# Fitting a minibinder to a charged and aromatic site on holo-ACP synthase

A surface that mixes charged and aromatic side chains poses a chemical problem: a binder must cover nonpolar area without stranding charges away from water or a partner. The site studied here, on holo-[acyl-carrier-protein] synthase from Bacillota, was such a surface. The structures were modeled rather than measured, so every effect on binding should be read as a prediction.

Target sequence: MIRGIGIDIIEIERIRRAVERHSGFVDRFFAPEEAAYYRKRGMNASSIAGGFAAKEAVVKAMGAGFGSFGWRDVVVIRNSRGKPEVKVRGAAKDLCEGLGIGRIFVSISHSRDYAAAQAVAIGGDGHEDCNTGTDEMY

Starting minibinder, 79 residues: DKEELAITQLMVVYIRLGPEDLTEEELDKFMDIVNEEAERHGIGDVEAVLEKIMKELNLDEEKQRIFRKKFREVKARYQ

Folding the sequences together gives this model.
């Protein structure tokens, strides 16, 4: 059962300038493993913008804001095929459990000037089809 | 905590403003002011920093209205 959807679109140039003008930008908005991914790939602004938009989309899909948890509690990683996957931690994980959210899917797309992301929050275990894991996978 | 949240909120406002809202020069100065305030002491009063930004950028009334609206939208997401 779909519990919520979210979308976000962002100008890549805003992210590029933020990264250039504030040295701690990536560490402020991204968890250590996300920041390491971006540093390894040369701090590509398009990729960072995609990740930022994805976090926004996820939080919107949860029906939430960043008041009770931080940006770093919503983690968007890439699997071996480069597909973005969502993990939630800390207070964000607690909120998902309280809202009956068992899984969150995300998709990221880019043009030359914009990054966009969409997220879909899916209902919890015991109701949906195969849930392969525990609440740890979001 | 409060200081980190204020810096985060102001950076989100910066990201959500585009070239039709403020010029690139105004946006650059916005970030410079945010960095200066964060370096001095941390940002304890985000509304005071917003007023300082609008004053130092010499924003006209229309740009001030856009800026305040954007800030309210961002702040609402932290409720």

Each variant was made by editing the best binder so far, called the template.

## The first helix and the distal helices

The first variant, L5R with M11L, ranked better than the start and became the template. On helix 1, Leu11 kept methionine's packing against target His22 and Phe29 but lost that against Arg28, while the binder's new Arg5 only grazed target Gly67. These small shifts did not explain the gain.

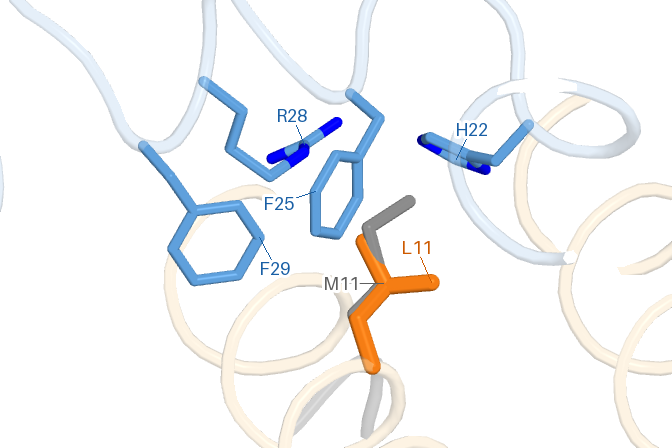
M11L beside target His22, Phe25, Arg28 and Phe29, with the old side chain gray, the new one orange and target residues blue. Here and below, any dashes link polar atoms that lie close in one sampled model; the text counts only contacts that most of the models share.

Combining L17D, D28Y, R77K and Y78I brought a large predicted loss, and the binder could not be placed reliably. In the template, Asp28 had paired with target Arg21, and Tyr78 had rested on target Phe66 while hydrogen bonding to Trp71. Removing that carboxylate and that aromatic side chain may both have mattered.

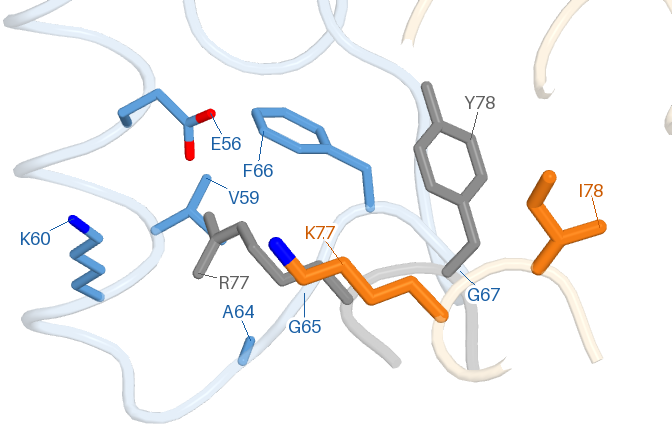
R77K and Y78I, overlaid on the template's pose, near target Glu56, Lys60 and Phe66.

L22F with E47D left the prediction essentially unchanged. Neither position, one in a loop and one on helix 3, made a lasting contact with the target before or after.

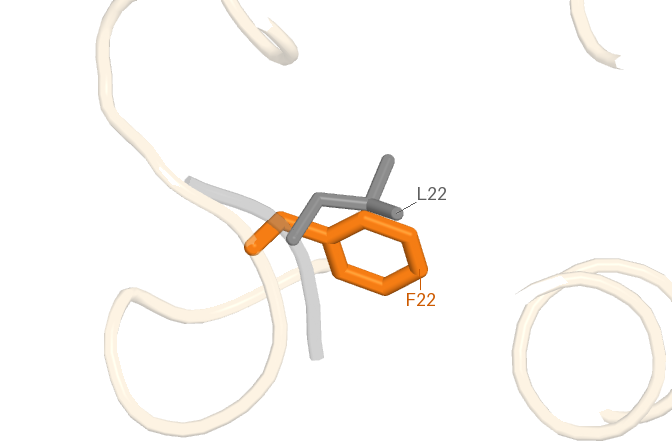
L22F, with no target residue near enough to draw.

The variant carrying E4Y, I15E, N35G and R77W ranked far worse and gave no dependable pose. Binder Ile15 had nestled among target Ile10, Ile15, Phe25 and Phe52, where burying a carboxylate would probably be costly. The other edits removed side chains that had made salt bridges or hydrogen bonds, so the cause may have been shared.

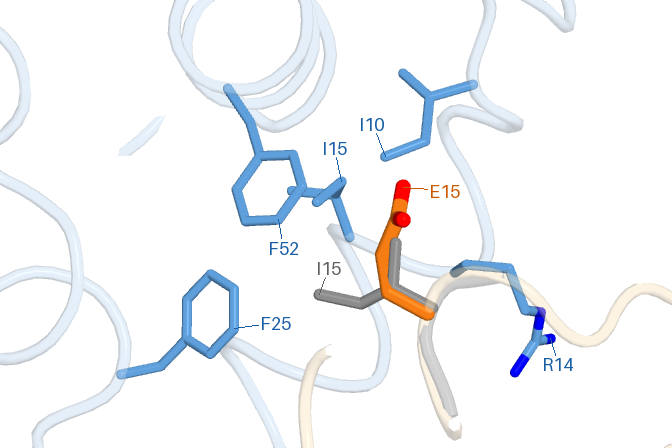
I15E, overlaid on the template's pose, among target Ile10, Ile15, Phe25 and Phe52.

Together, V12A, G18S, L27F and R77K came out about level with the template. On helix 4, Lys77 preserved the salt bridge to target Glu56, though near the like charge of Lys60. Binder Ala12 gave up most of valine's packing on target Phe29 and Trp71, and binder Phe27 took over leucine's contact with target Arg14.

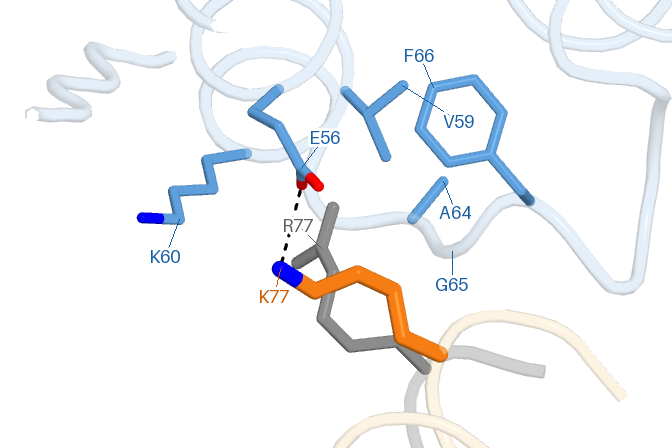
R77K near target Glu56, Lys60 and Phe66.

## From the target's Asp8 and Glu56 to its His22

With R5L, L11M, R16N and M54A, the design was predicted to bind more weakly. Arg16 had bridged target Asp8 and Glu56 and hydrogen bonded to the Ile9 backbone, whereas the short, neutral asparagine held no partner. That was a plausible cause, but the variant also reversed both accepted edits. Binder position 54 stayed out of contact.

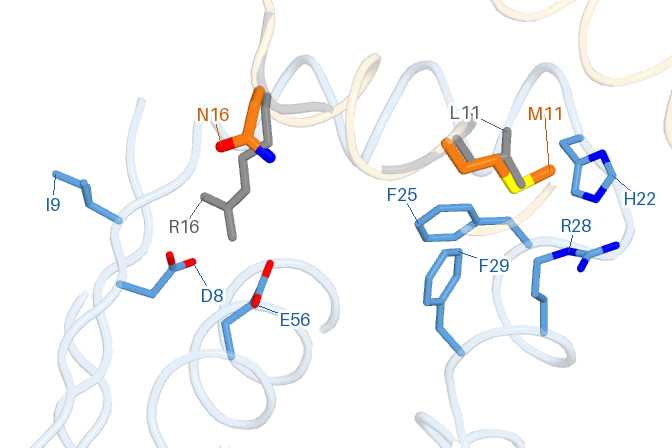
L11M and R16N with target Asp8, Ile9, His22, Phe29 and Glu56.

L11N with R16I fell far behind in the prediction, leaving the binding pose uncertain. A polar amide replaced the leucine on target His22 and Phe29, and a hydrocarbon replaced the cation between target Asp8 and Glu56. Each probably mismatched its surroundings.

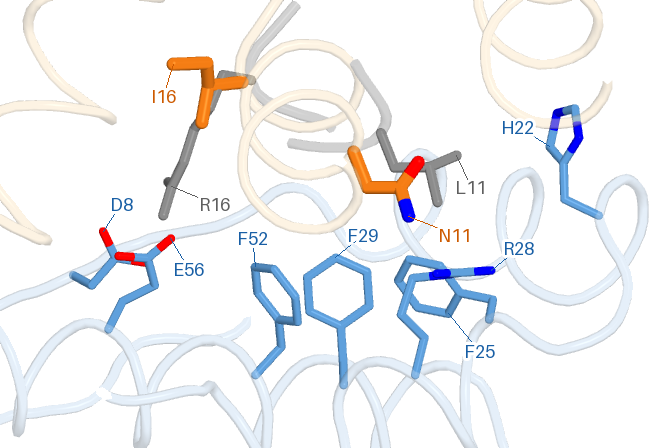
L11N and R16I, overlaid on the template's pose, near target Asp8, His22, Phe29 and Glu56.

I7L, T8Q, E24D and M31L produced a predicted gain, and all four were carried into the new template. Gln8, longer than threonine, kept the contact with target Phe29 and reached Arg28, packing against it and hydrogen bonding to its backbone. Binder Leu7 added target His22. On helix 2, Leu31 stayed on target Arg21 but traded Ala18 and His22 for Arg17, while binder Asp24 lost the salt bridge to target Arg14. The new contacts may have outweighed those lost, though no edit was isolated.

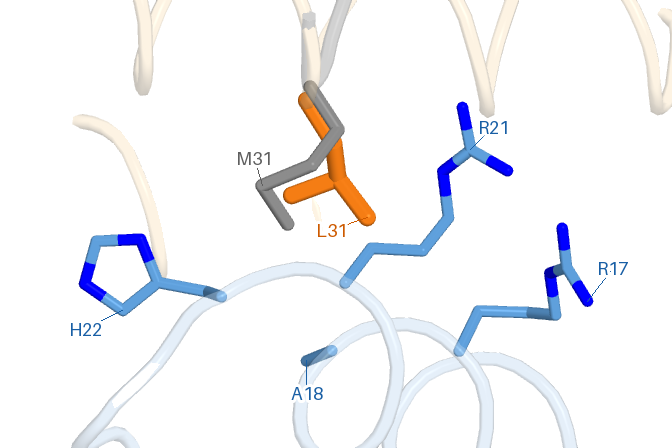
M31L beside target Arg17, Ala18, Arg21 and His22.

A large predicted loss followed E4D, Y14W, R16F and N35D. Phe16 lay against target Phe52 but could not replace arginine's salt bridges or its hydrogen bond. Binder Trp14 spread over target Arg14, Arg17 and Ala18 without tyrosine's hydrogen bond, and binder Asp35 lost the bond to the target's Arg21 backbone. The extra packing, and a new salt bridge from binder Asp4 to target Arg72, apparently did not compensate.

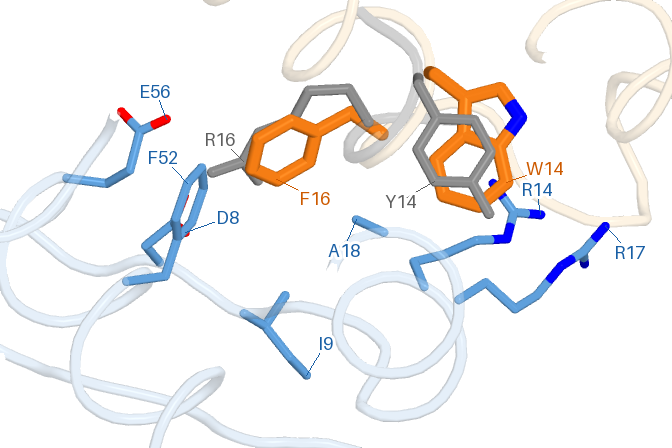
R16F and Y14W with target Asp8, Arg14, Arg17, Phe52 and Glu56.

## The target's Phe66 loop and neighboring charges

The pair R16K and R77M ranked about the same as the template. Lys16 retained the bridges to target Asp8 and Glu56 without the bond to Ile9, suggesting that charge was the more important feature. Binder Met77 exchanged a salt bridge for packing on target Glu56, Phe66 and Trp71, and its backbone remained bonded to that of Phe66.

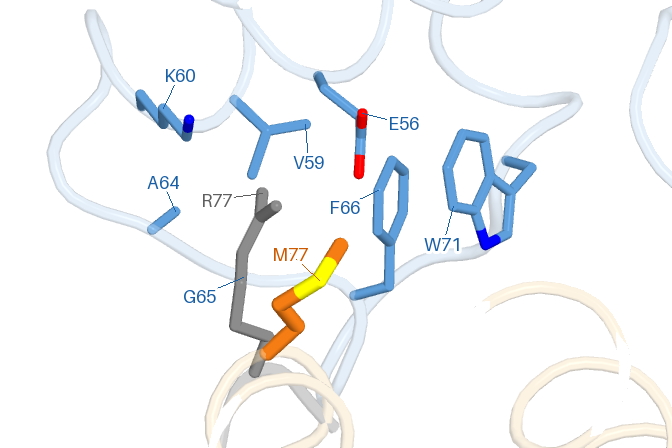
R77M among target Glu56, Lys60, Phe66 and Trp71.

R5K, Q8D, L27I and R77V gave a variant predicted to bind much more weakly. Binder Asp8 formed a salt bridge with target Arg28 but lost glutamine's hydrogen bond to its backbone. Binder Val77 held the target's Phe66 loop yet no longer reached Glu56 or Lys60. Because the binder's Lys5 and Ile27 kept their predecessors' contacts, positions 8 and 77 were the likelier causes.

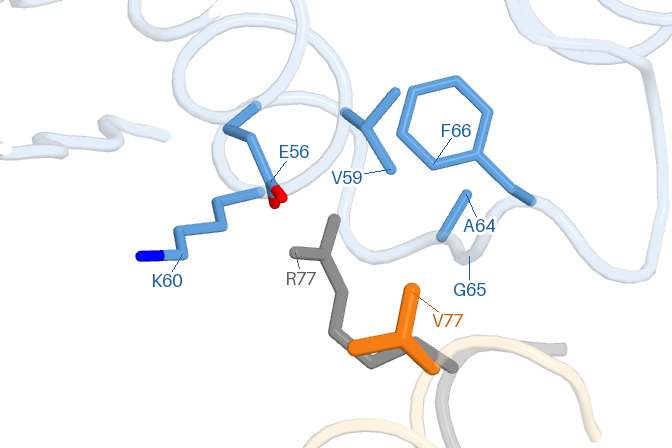
R77V near target Glu56, Lys60, Gly65 and Phe66.

The set R5H, R16Y, G18H and N35L ranked far worse, with no trustworthy complex to inspect. Judging from the template, tyrosine withdrew the charge facing target Asp8 and Glu56, and leucine removed the amide that had bonded to target Arg21 and His22.

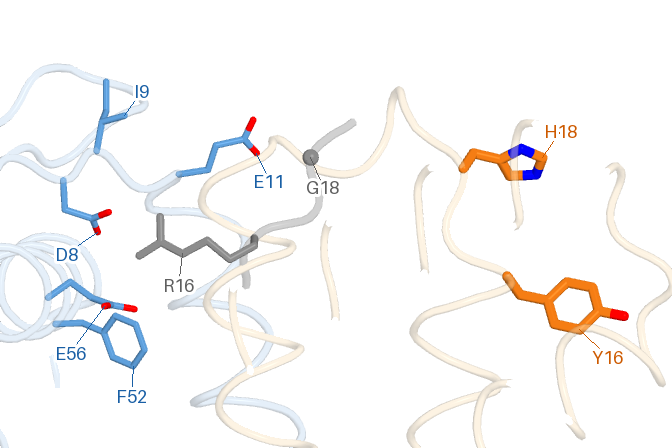
R16Y and G18H, overlaid on the template's pose, near target Asp8, Glu11 and Glu56.

Neither a clear predicted gain nor a loss came from E20G with R77M. Loop position 20 stayed free of the target, and Met77 again settled against target Glu56, Phe66 and Trp71. A charge at binder position 77 therefore seemed dispensable when a long nonpolar chain took its place.

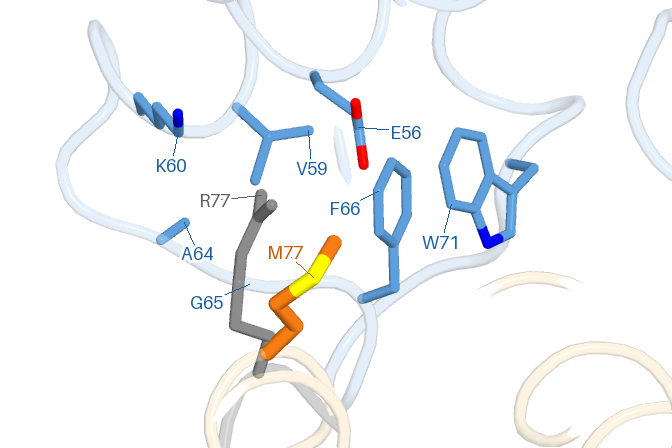
R77M beside target Glu56, Val59, Phe66 and Trp71.

## Around the target's Phe29 and Arg28

E4D, Q8Y, Y14Q and P19H came out far behind in the prediction. Gln14 lost tyrosine's hydrogen bond and most of its contact with target Arg14, and binder Asp4 kept the salt bridge to target Arg28 but not the packing. Those losses may have dominated, although binder Tyr8 gained target Trp71 and binder His19 bonded to target Glu11. The contacts alone did not account for so large a drop.

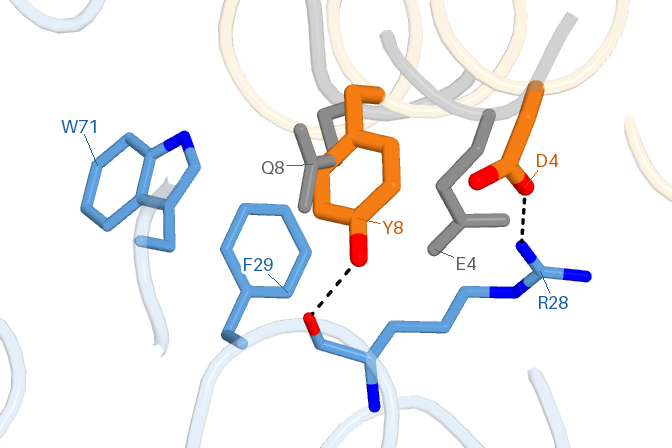
Q8Y and E4D beside target Arg28, Phe29 and Trp71.

The variant with L11S, V12Y, I15V and R77V ranked worse. Ser11 hydrogen bonded to target His22, binder Tyr12 reached target Phe52 and Glu56, and binder Val15 kept all of isoleucine's partners. Smaller side chains at 11 and 15 may nevertheless have filled the nonpolar surface less well, and Val77 again fell short of target Glu56.

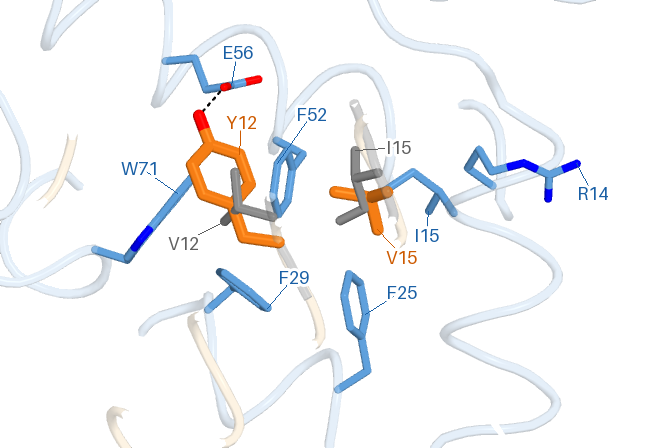
I15V and V12Y among target Phe25, Phe29, Phe52, Glu56 and Trp71.

For L7F, Q8D, D24N and L27R, the predicted loss was large. Binder Asp8 again swapped a hydrogen bond for a salt bridge with target Arg28, and binder Glu4 lost its own bridge there, perhaps through competition. Binder Arg27 paired with target Glu11 but sat beside the positive Arg14. Of the remaining edits, Phe7 kept leucine's partners and Asn24 lost only a glancing contact.

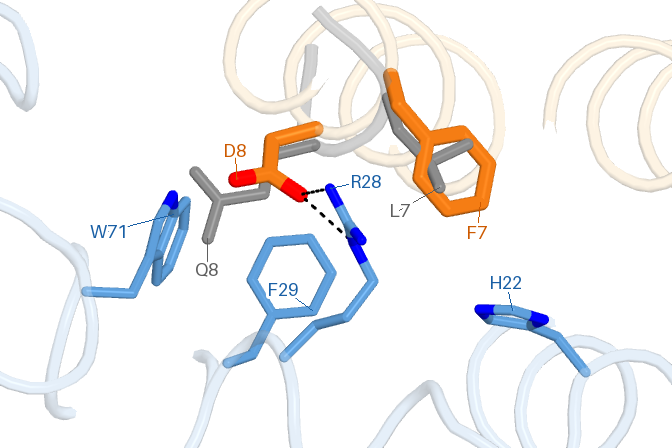
Q8D and L7F near target His22, Arg28 and Phe29.

Introducing L11Y, L17Q, G18L and Q79Y put the design behind in the prediction. Tyr11 added a hydrogen bond to target His22 and contact with Phe25, while the binder's Gln17 and Tyr79 engaged target Arg14 and Phe66, respectively. However, binder Leu7 and Gln8 lost packing on target His22 and Arg28, so the bulkier ring at 11 may have displaced its neighbors.

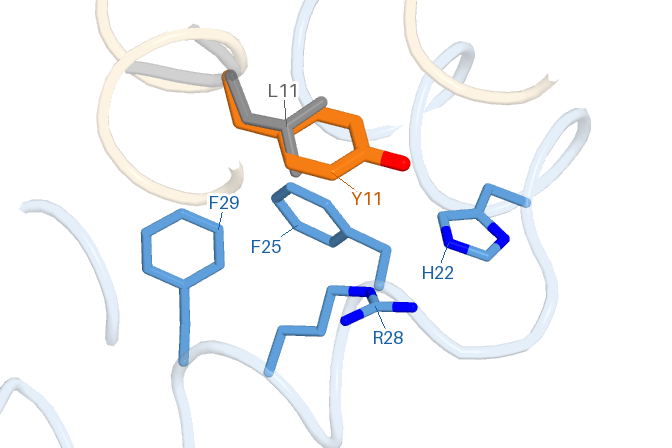
L11Y beside target His22, Phe25, Arg28 and Phe29.

## The second helix and the target's arginines

L27I with D28H ranked roughly even with the template. His28 still leaned on target Arg21 but lost aspartate's salt bridge to Arg17. The binder's Ile27 and Tyr14 both left target Arg14, and the tyrosine bonded to target Arg17 instead, suggesting that these flexible arginines allowed alternative arrangements.

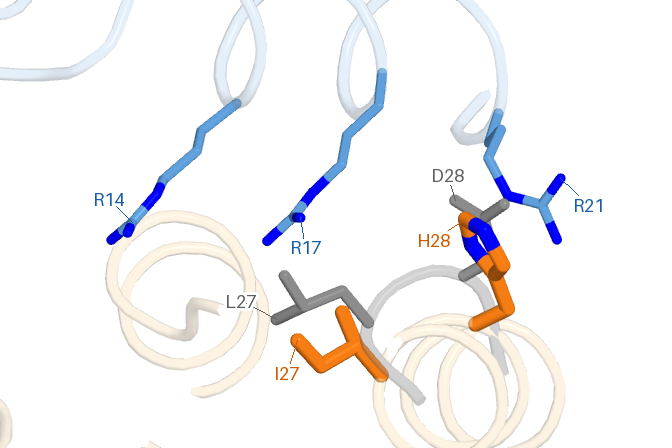
D28H and L27I near target Arg14, Arg17 and Arg21.

## The whole interface

The best design overall carried L5R, I7L, T8Q, M11L, E24D and M31L, and was predicted to bind more tightly than the start.

Final sequence: DKEERALQQLLVVYIRLGPEDLTDEELDKFLDIVNEEAERHGIGDVEAVLEKIMKELNLDEEKQRIFRKKFREVKARYQ

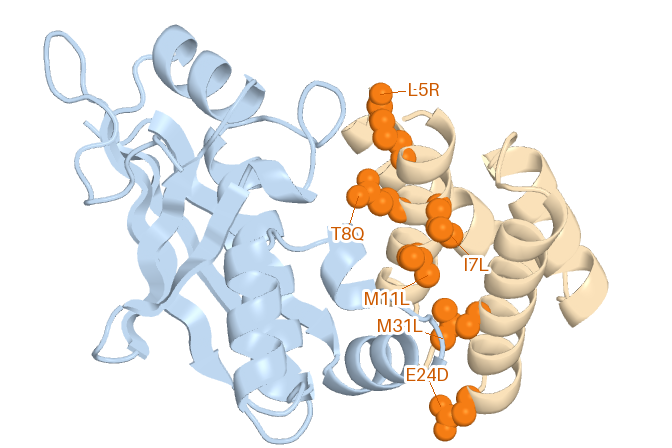
The final complex, with the target pale blue, the binder pale orange and side chains that differ from the start as orange spheres.

Because edits always came in groups, the preferences at single positions remained inferences. The predictions favored an aliphatic center on binder helix 1, with Leu11 against target His22 and Phe29 and binder Ile15 against target Ile10, Ile15, Phe25 and Phe52. Beside it they favored arginine or lysine at position 16, facing target Asp8 and Glu56, and a neutral glutamine at position 8, flanked by Glu4 and Leu7, around target Arg28.

At the edges, the best design used Tyr14, Asp28, Asp32 and Asn35 to engage the target's arginines and His22, and binder Tyr78 to meet target Phe66 and Trp71. Binder position 77 accepted a long, flexible chain, whether arginine, lysine or methionine. The predictions disfavored variants that removed the charge at 16, put polar or bulky residues at 11, buried an acid at 15, placed aspartate or tyrosine at 8, shortened 77 to valine, or replaced Tyr14 or Asn35, even when new contacts appeared elsewhere.